The target was the Spo0E-like sporulation regulatory protein from Nitrobacteraceae.

Target sequence: MDRNLVLLNRNIARLRRDVRLQSCEIEQLIAADLDCTPAAQRLMRAQADLVLFIERRERLIAPAAHER

Starting nanobody, numbered sequentially along the chain: QVQLQESGGGLVQAGGSLRLSCTTSGFTSSPAIKSWFRQAPGEEREFVGAIMTIGGTTDYADSVEGRFTISRDNAKNTFYLQMNSLKTEDTAVYYCARFFVLSDPRKTPLDLFVWGQGTQVTVSS

Modelled complex:
């Protein structure tokens, strides 16, 4: 596995954990009727980063597709 | 299954305005993040902005802050991107996406996001 793919997989794994933890935080805040604005903004950015890193990985491993 | 369709793209002069729409079909009532992304030719897709369905919290990329506004009409299952003060660098294919807020820690976040097909926005000088 080349170094770029290893780094991407590490970043994707970290972001998946972040999204999971932040989603749990937001569910708890909603259930408690507390302000979730900062947590929601963090989750939006983490999900955006995760999507973009996964798209970058798909381009690296897709033998039939050069650009998407 | 959830499907998204963008509309409202087109050609507009710099300084102009345009409103994009994203309509959802096959809707669930789960909390979600509804987002706009864009991709210029030869570039990677980039984040534009998002809104959370609960509470209506928004966030925007620095490059569009103050110029773009996301809003929603839950009765029409539609959310919008209002683009003002458009610049030539805003030229891109714009995509809407829906990301579900996880309620089950055993599911992966990737199983829970959906893309639209994209709509072209071209800003001429």
């Amino acid at each position: 596995m080349d170094r770029n793919l290893v780094l991407l997989n590490r970043n994707i794994a970290r972001l998946r954990r972040d999204v999971r933890l932040q989603s749990c935080e937001i569910e708890q805040l909603i259930a408690a009727d507390l302000d979730c604005t900062p947590a929601a903004q963090r989750l939006m950015r983490a999900q955006a980063d995760l999507v973009l890193f996964i798209e970058r990985r798909e381009r690296l491993i897709a033998p039939a597709a050069h650009e998407r | 299954q959830v499907q998204l369709q963008e509309s409202g793209g087109g050609l507009v002069q710099a300084g102009g305005s345009l409103r994009l729409s994203c309509t959802t079909s096959g809707f669930t009532s789960s909390p979600a993040i509804k987002s706009w992304f864009r991709q210029a030719p030869g570039e990677e897709r980039e984040f534009v902005g998002a809104i959370m369905t609960i509470g209506g919290t928004t966030d925007y990329a620095d490059s569009v802050e103050g110029r773009f506004t996301i809003s929603r009409d839950n009765a029409k299952n539609t959310f919008y991107l209002q683009m003002n003060s458009l610049k030539t660098e805003d030229t891109a294919v714009y995509y809407c996406a829906r990301f579900f807020v996880l309620s089950d820690p055993r599911k992966t976040p990737l199983d829970l996001f959906v893309w639209g097909q994209g709509t072209q926005v071209t800003v001429s000088s």

Every structure described here, and every gain, loss or lack of effect, was computed rather than measured.

The first candidate carried P105R in CDR3, where the binder's Pro105 lay against target Arg20 and shared a backbone hydrogen bond with it. The modelled interface was essentially unchanged, and the starting sequence remained the working design. Arg105 found no stable partner, which suggested that the proline's contacts contributed little.

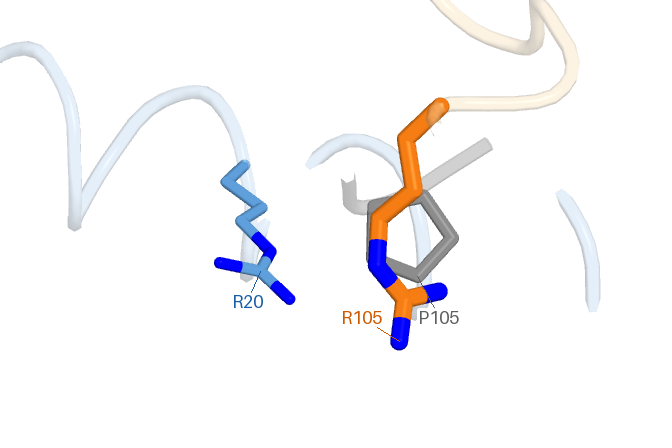
P105R beside target Arg20, with the old side chain in gray, the new one in orange and the target in blue. Here and below, any dashes link polar atoms that lie close in one sampled model; the discussion ignores those that don't recur across predictions.

In CDR2, M52L replaced a methionine that rested on target Ala40. The edit was expected to help and entered the working design. Leu52 only grazed target Ile26, Cys36, Ala40 and Met44, but elsewhere binder Glu44 gained contact with target Leu52, and binder Phe113 with target Leu50. The shorter side chain may have let the nanobody settle more closely overall.

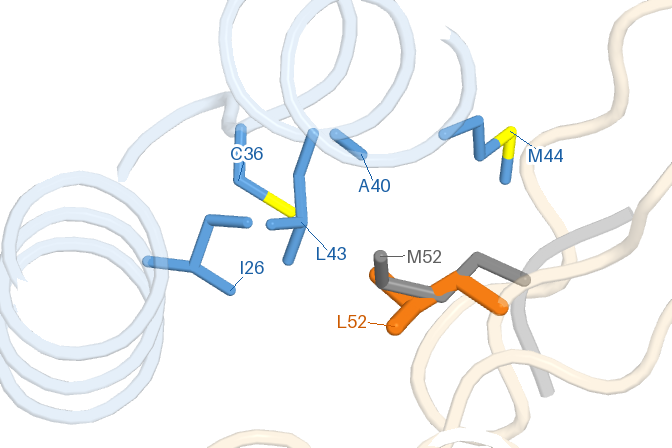
M52L among target Ile26, Cys36, Ala40, Leu43 and Met44.

The next candidate combined I33A in CDR1 with V101I in CDR3. Ile33 had touched target Leu43 and Met44, and Val101 target Ser23 and Leu43. The modelled interface deteriorated sharply, and the pair was discarded. Ala33 reached only Met44 and Ile101 only Leu43. Poorer coverage of this hydrophobic patch was a likely cause, although the two edits were not separated here.

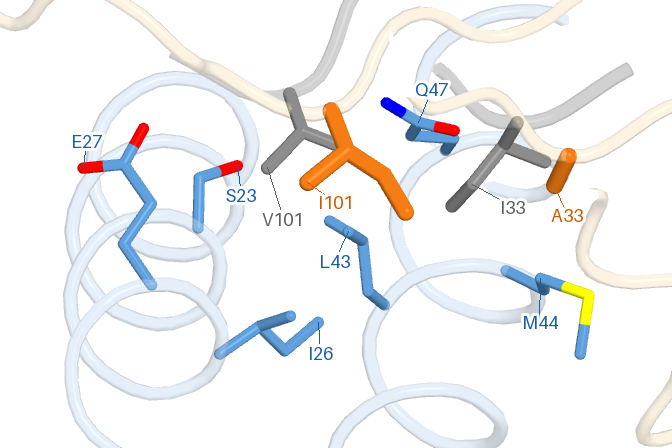
I33A and V101I with target Ser23, Leu43, Met44 and their neighbours.

P109Q put glutamine in place of a CDR3 proline that leaned on target Arg16. The predicted effect was neutral, so the proline stayed. Gln109 made no lasting contact, implying that neither the rigid ring nor its contact with Arg16 was essential.

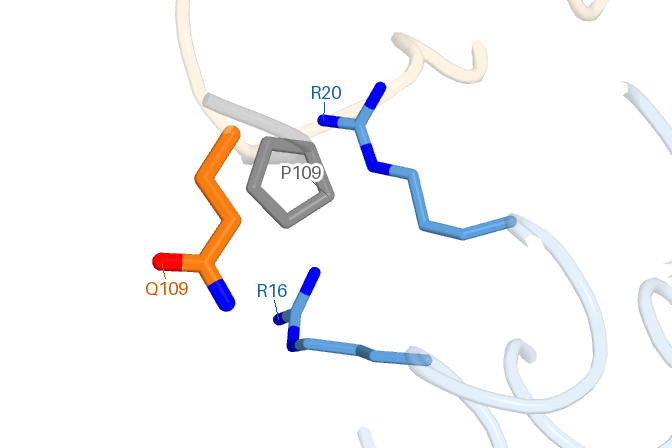
P109Q near target Arg16 and Arg20.

Binder Ala50, in CDR2, sat against target Met44 before the edit A50M. This substitution was expected to hurt severely and was rejected. No reliable binding arrangement emerged, so contacts could not explain the result. Plausibly, a long methionine could not fit where a methyl group had already reached the target.

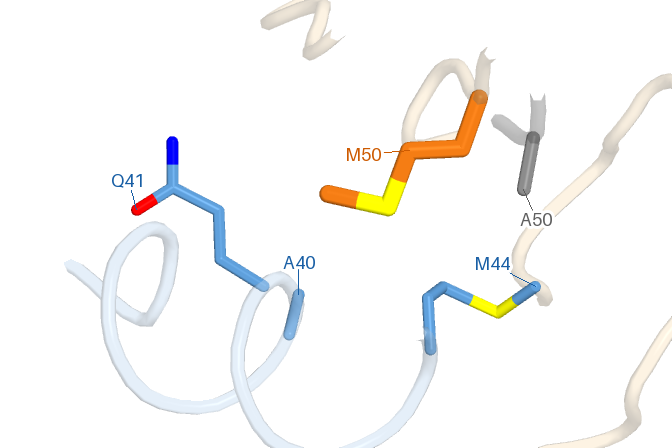
A50M with target Ala40, Gln41 and Met44.

T58F and L102H were made together. Thr58 in CDR2 had a backbone hydrogen bond to target Gln41, while Leu102 in CDR3 brushed target Ser23 and Glu27. The modelled interface deteriorated, and neither edit was kept. Both new residues preserved those interactions, but the binder lost packing elsewhere on target Gln41, Leu50 and Leu52. The local contacts did not reveal which edit was responsible.

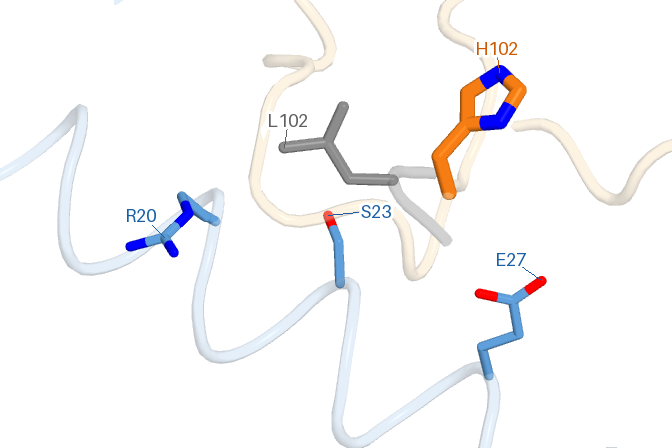
L102H near target Arg20, Ser23 and Glu27.

Another candidate, P109F, exchanged the binder proline beside target Arg16 for an aromatic residue. It was expected neither to help nor to hurt, and the working design stood. Phe109 lay against target Val19, Gln47 and Leu50 instead, apparently trading one set of contacts for another of similar worth.

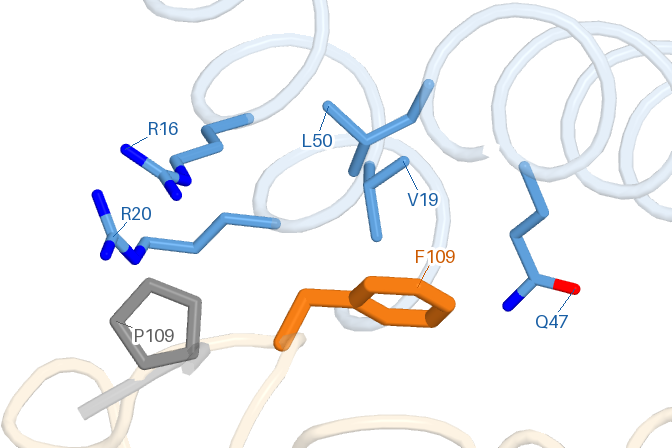
P109F among target Arg16, Val19, Arg20, Gln47 and Leu50.

D59S in CDR2 was paired with S103D in CDR3. Asp59 had rested against target Gln41, and Ser103 had just reached target Glu27. Together the edits were expected to hurt, and they were dropped. Ser59 touched target Met44 and Asp103 formed a salt bridge with target Arg16, while binder Glu44 lost its packing on target Leu52 and Arg59. The new charge pair seemingly could not offset the other changes.

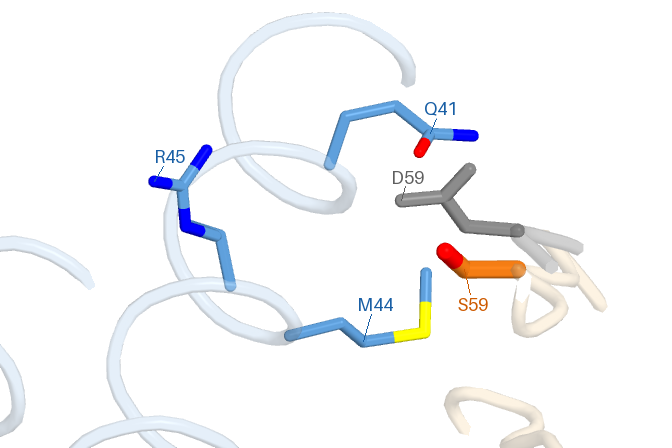
D59S beside target Gln41, Met44 and Arg45.

With L102P, proline replaced the CDR3 leucine that lightly touched target Ser23 and Glu27. The modelled interface deteriorated, so leucine was retained. Pro102 kept only a faint contact with Ser23, and binder Glu44 parted from target Leu52. Proline restricts the backbone and lacks an amide hydrogen, either of which may have disturbed the loop.

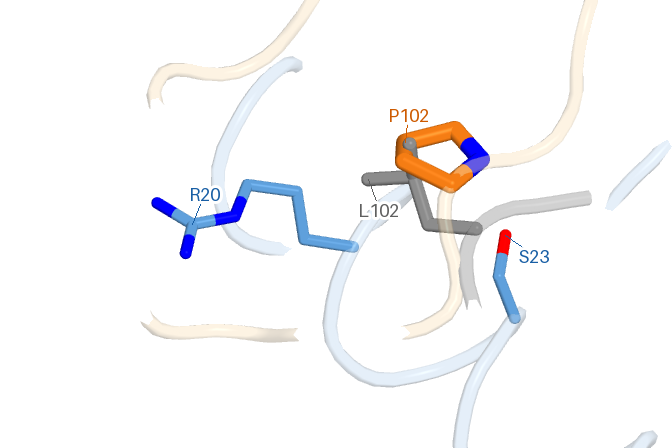
L102P near target Arg20 and Ser23.

The following candidate enlarged two binder residues through T57L and V101Y. Thr57 in CDR2 had nestled among target Thr37, Ala40, Gln41 and Met44, and Val101 had touched target Ser23 and Leu43. This combination was expected to hurt and was set aside. Tyr101 kept the same partners, whereas Leu57 shifted to target Cys36, Thr37 and Ala40. A backbone hydrogen bond appeared between binder Tyr60 and target Arg45, but the one from binder Thr58 to target Gln41 vanished, as did the contact of binder Ile54 with target Ile30. Extra bulk at either site may have displaced CDR2.

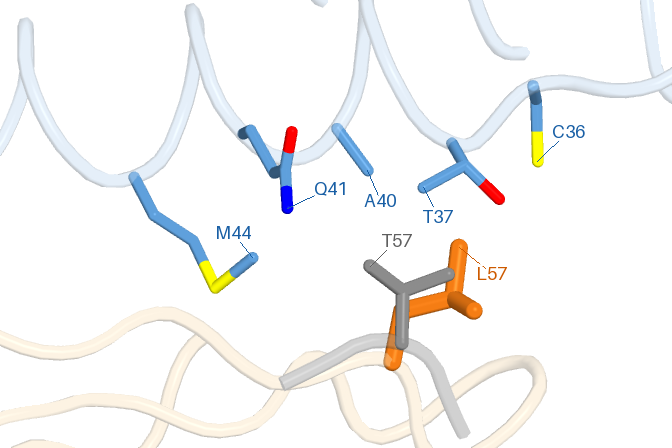
T57L among target Cys36, Thr37, Ala40, Gln41 and Met44.

L110E introduced an acid into CDR3 where leucine had lain against target Arg16. The modelled interface improved greatly, and this candidate became the working design. Glu110 formed a salt bridge with Arg16 and also touched target Ile54. Binder Pro31, Leu52 and Ser103 gained packing on target Ile30, Ala40 and Ser23, respectively. The likely reason was that a carboxylate complemented the arginine's positive charge, which leucine could not do.

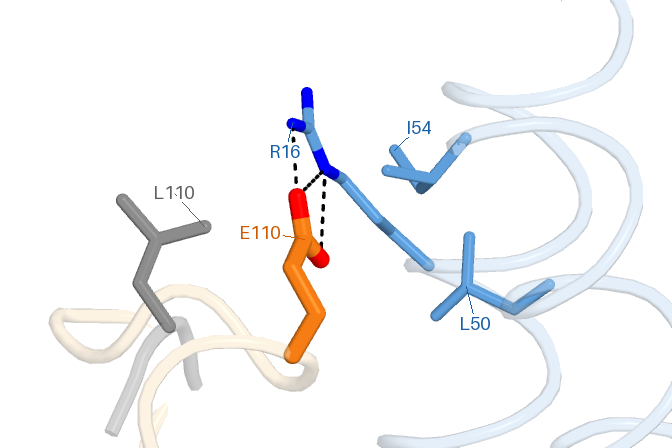
L110E with target Arg16, Leu50 and Ile54, the old binder superimposed on the new pose.

Binder Ile33 by then contacted target Leu43, Met44 and Gln47, and I33L changed its shape without changing its size. The edit was expected to hurt and was not adopted. Leu33 held Leu43 and Met44 but missed Gln47, and binder Ser103 lost its packing on target Ser23. Hydrophobicity alone therefore seemed insufficient, with isoleucine's branching probably fitting better.

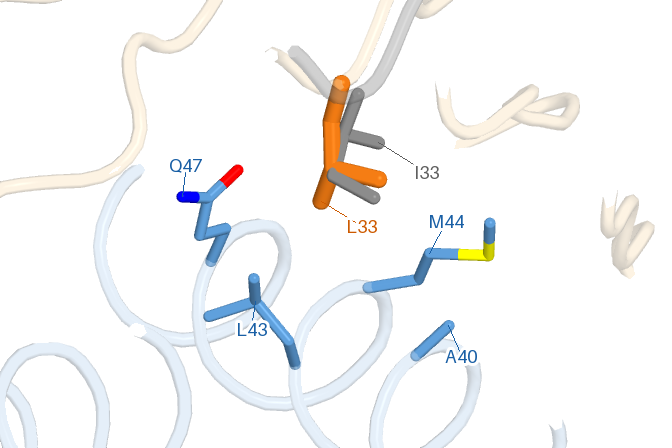
I33L facing target Ala40, Leu43, Met44 and Gln47.

Two CDR3 edits, L102T and P109F, came next. Leu102 had skimmed target Ser23 and Glu27, while Pro109 touched target Arg16, Val19 and Arg20. The modelled interface improved, and both were carried forward. Thr102 hydrogen-bonded to Glu27, and Phe109 spread over target Gln47, Leu50, Val51 and Ile54. Binder Ser35 gained a hydrogen bond to Gln47, and binder Phe37 and Phe99 reached target Leu52 and Val19, respectively, although framework Glu44 and Arg45 lost some packing. A small polar residue beside an acid and a ring on a largely nonpolar surface were both plausible benefits. P109F alone had been neutral, but that was before L110E, so the credit could not be assigned.

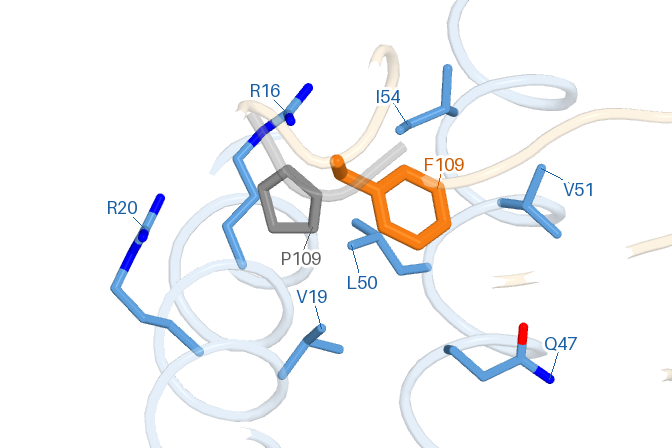
P109F with target Arg16, Val19, Arg20, Gln47, Leu50, Val51 and Ile54.

T57V swapped a hydroxyl for a methyl group on the binder threonine that hydrogen-bonded to target Thr37 and sat against Thr37, Ala40, Gln41 and Met44. The modelled interface held about level, and threonine stayed. Val57 kept all this packing without the hydrogen bond, suggesting that compact shape mattered more than polarity.

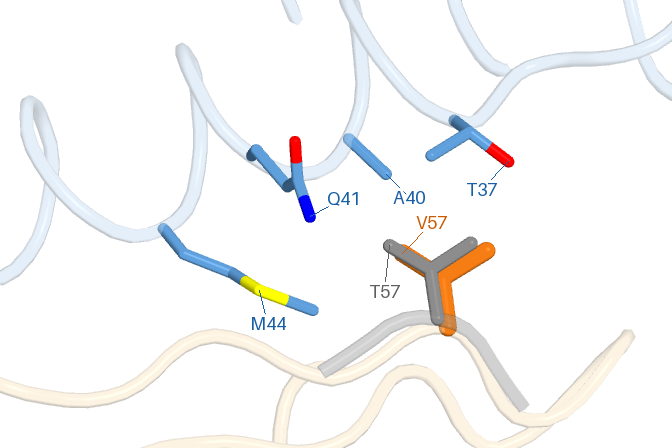
T57V among target Thr37, Ala40, Gln41 and Met44.

A further candidate joined T102S to P105L in CDR3. Thr102 had hydrogen-bonded to target Glu27, and Pro105 had only a glancing contact with target Arg20. No appreciable change was predicted, and the working design was left alone. Ser102 merely brushed target Ser23 and Glu27, while Leu105 settled against Arg20. Either the hydrogen bond was worth little or the added packing compensated for it.

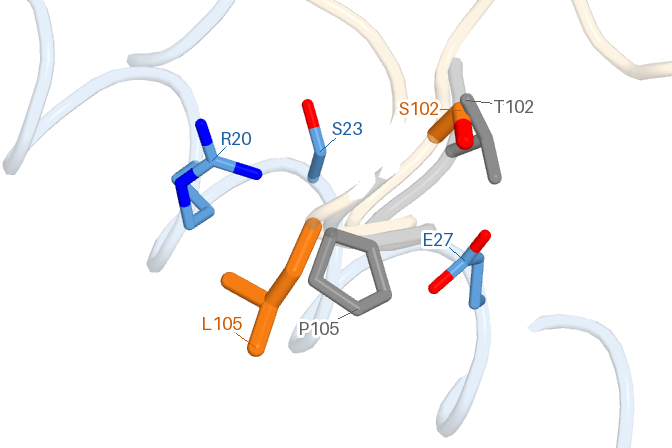
T102S and P105L near target Arg20, Ser23 and Glu27.

I33A was then made by itself, trimming the binder side chain that spanned target Leu43, Met44 and Gln47. The modelled interface deteriorated, and isoleucine was kept. Ala33 touched only Met44, and binder Thr57 lost its hydrogen bond to target Thr37. Alanine was probably too small for the site, which may also have contributed to its earlier result alongside V101I.

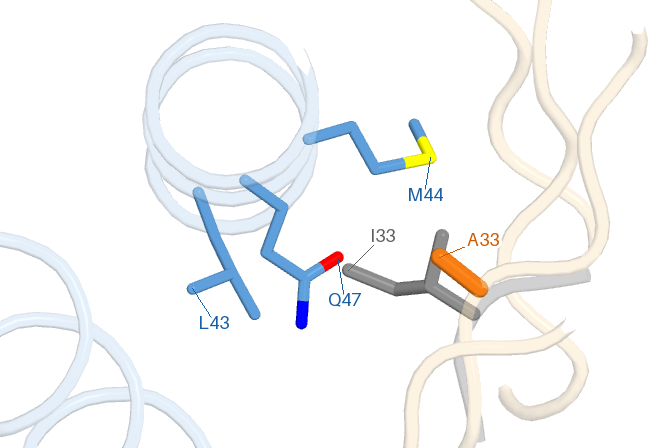
I33A facing target Leu43, Met44 and Gln47.

D104Y replaced a CDR3 aspartate that shared a backbone hydrogen bond with target Arg20. The change was expected to hurt and went no further. Tyr104 had no persistent partner. Framework Glu44 and Arg45 regained packing, but binder Ile33 and Ser35 lost target Gln47, and binder Phe37 lost target Leu52. The aspartate may have helped hold the loop near the arginine, and with it the binder's orientation.

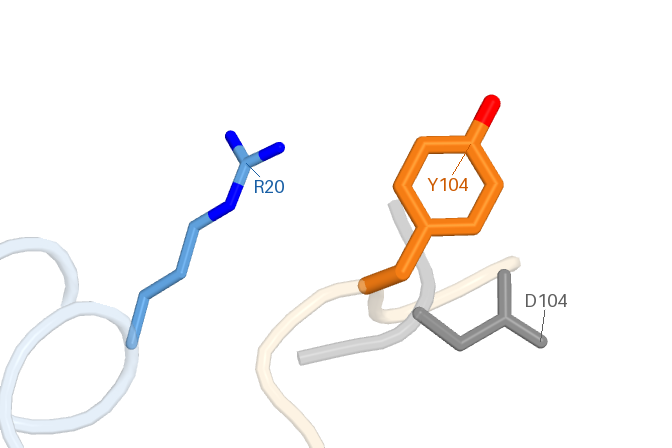
D104Y beside target Arg20.

I33Y and F109Q altered two binder residues that met at target Gln47. Ile33 also touched target Leu43 and Met44, and Phe109 target Leu50, Val51 and Ile54. The modelled interface deteriorated markedly, and the pair was rejected. Tyr33 kept the same partners, whereas Gln109 touched only target Arg16 and Leu50. Framework Glu44 and Arg45 again gained packing, while the bond from binder Ser35 to Gln47 and the aromatic contacts with target Val19 and Leu52 disappeared. Crowding by tyrosine, loss of the phenylalanine ring, or both could have been responsible.

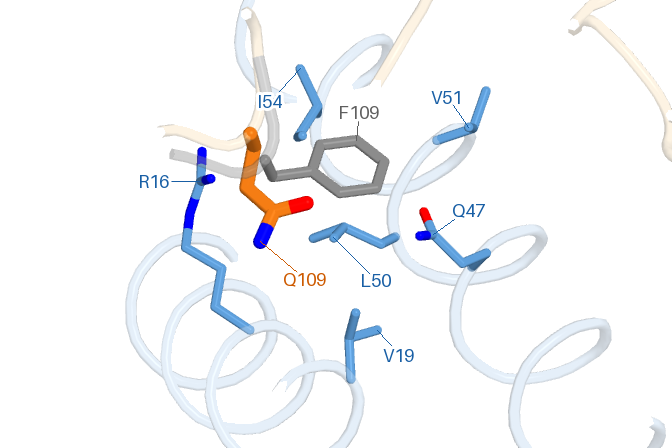
F109Q among target Arg16, Val19, Gln47, Leu50, Val51 and Ile54.

The best design overall carried M52L, L102T, P109F and L110E, and its confidently modelled interface was greatly improved over that of the starting nanobody.

Final sequence: QVQLQESGGGLVQAGGSLRLSCTTSGFTSSPAIKSWFRQAPGEEREFVGAILTIGGTTDYADSVEGRFTISRDNAKNTFYLQMNSLKTEDTAVYYCARFFVTSDPRKTFEDLFVWGQGTQVTVSS

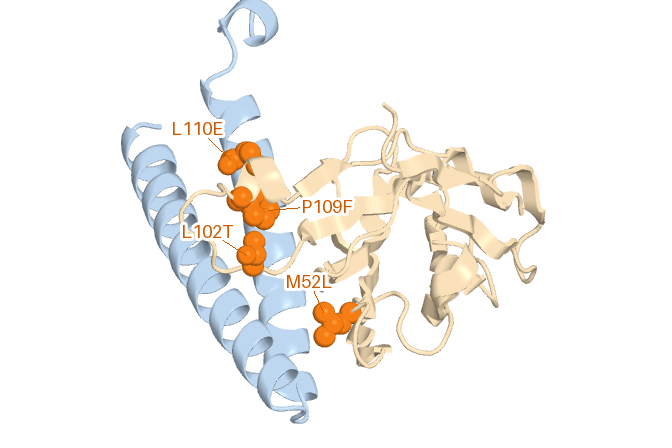
The whole final complex, with the target in pale blue, the binder in pale orange and the side chains that differ from the start as orange spheres.

Against this target, the predictions most clearly favored an acid at binder position 110, opposite target Arg16, and closely fitted side chains around the nonpolar patch of target Ala40, Leu43 and Met44. There the binder did best with isoleucine at 33, a small alanine at 50, leucine over methionine at 52, and a compact threonine or valine at 57. In CDR3, the predictions favored keeping Asp104 near target Arg20, and pairing a small polar residue at 102, beside target Glu27, with phenylalanine at 109, over target Leu50 and Val51. Binder Phe37, Phe47, Phe99, Phe113 and Trp115 supplied further packing, while salt bridges joined binder Glu44 to target Arg56 and Arg59, and binder Arg45 to target Glu55, although none of these positions was varied. Position 105 appeared tolerant. The predictions disfavored bulk at 50, shrinking or reshaping Ile33, proline at 102 and tyrosine at 104, as well as enlarging positions 57 and 101 together.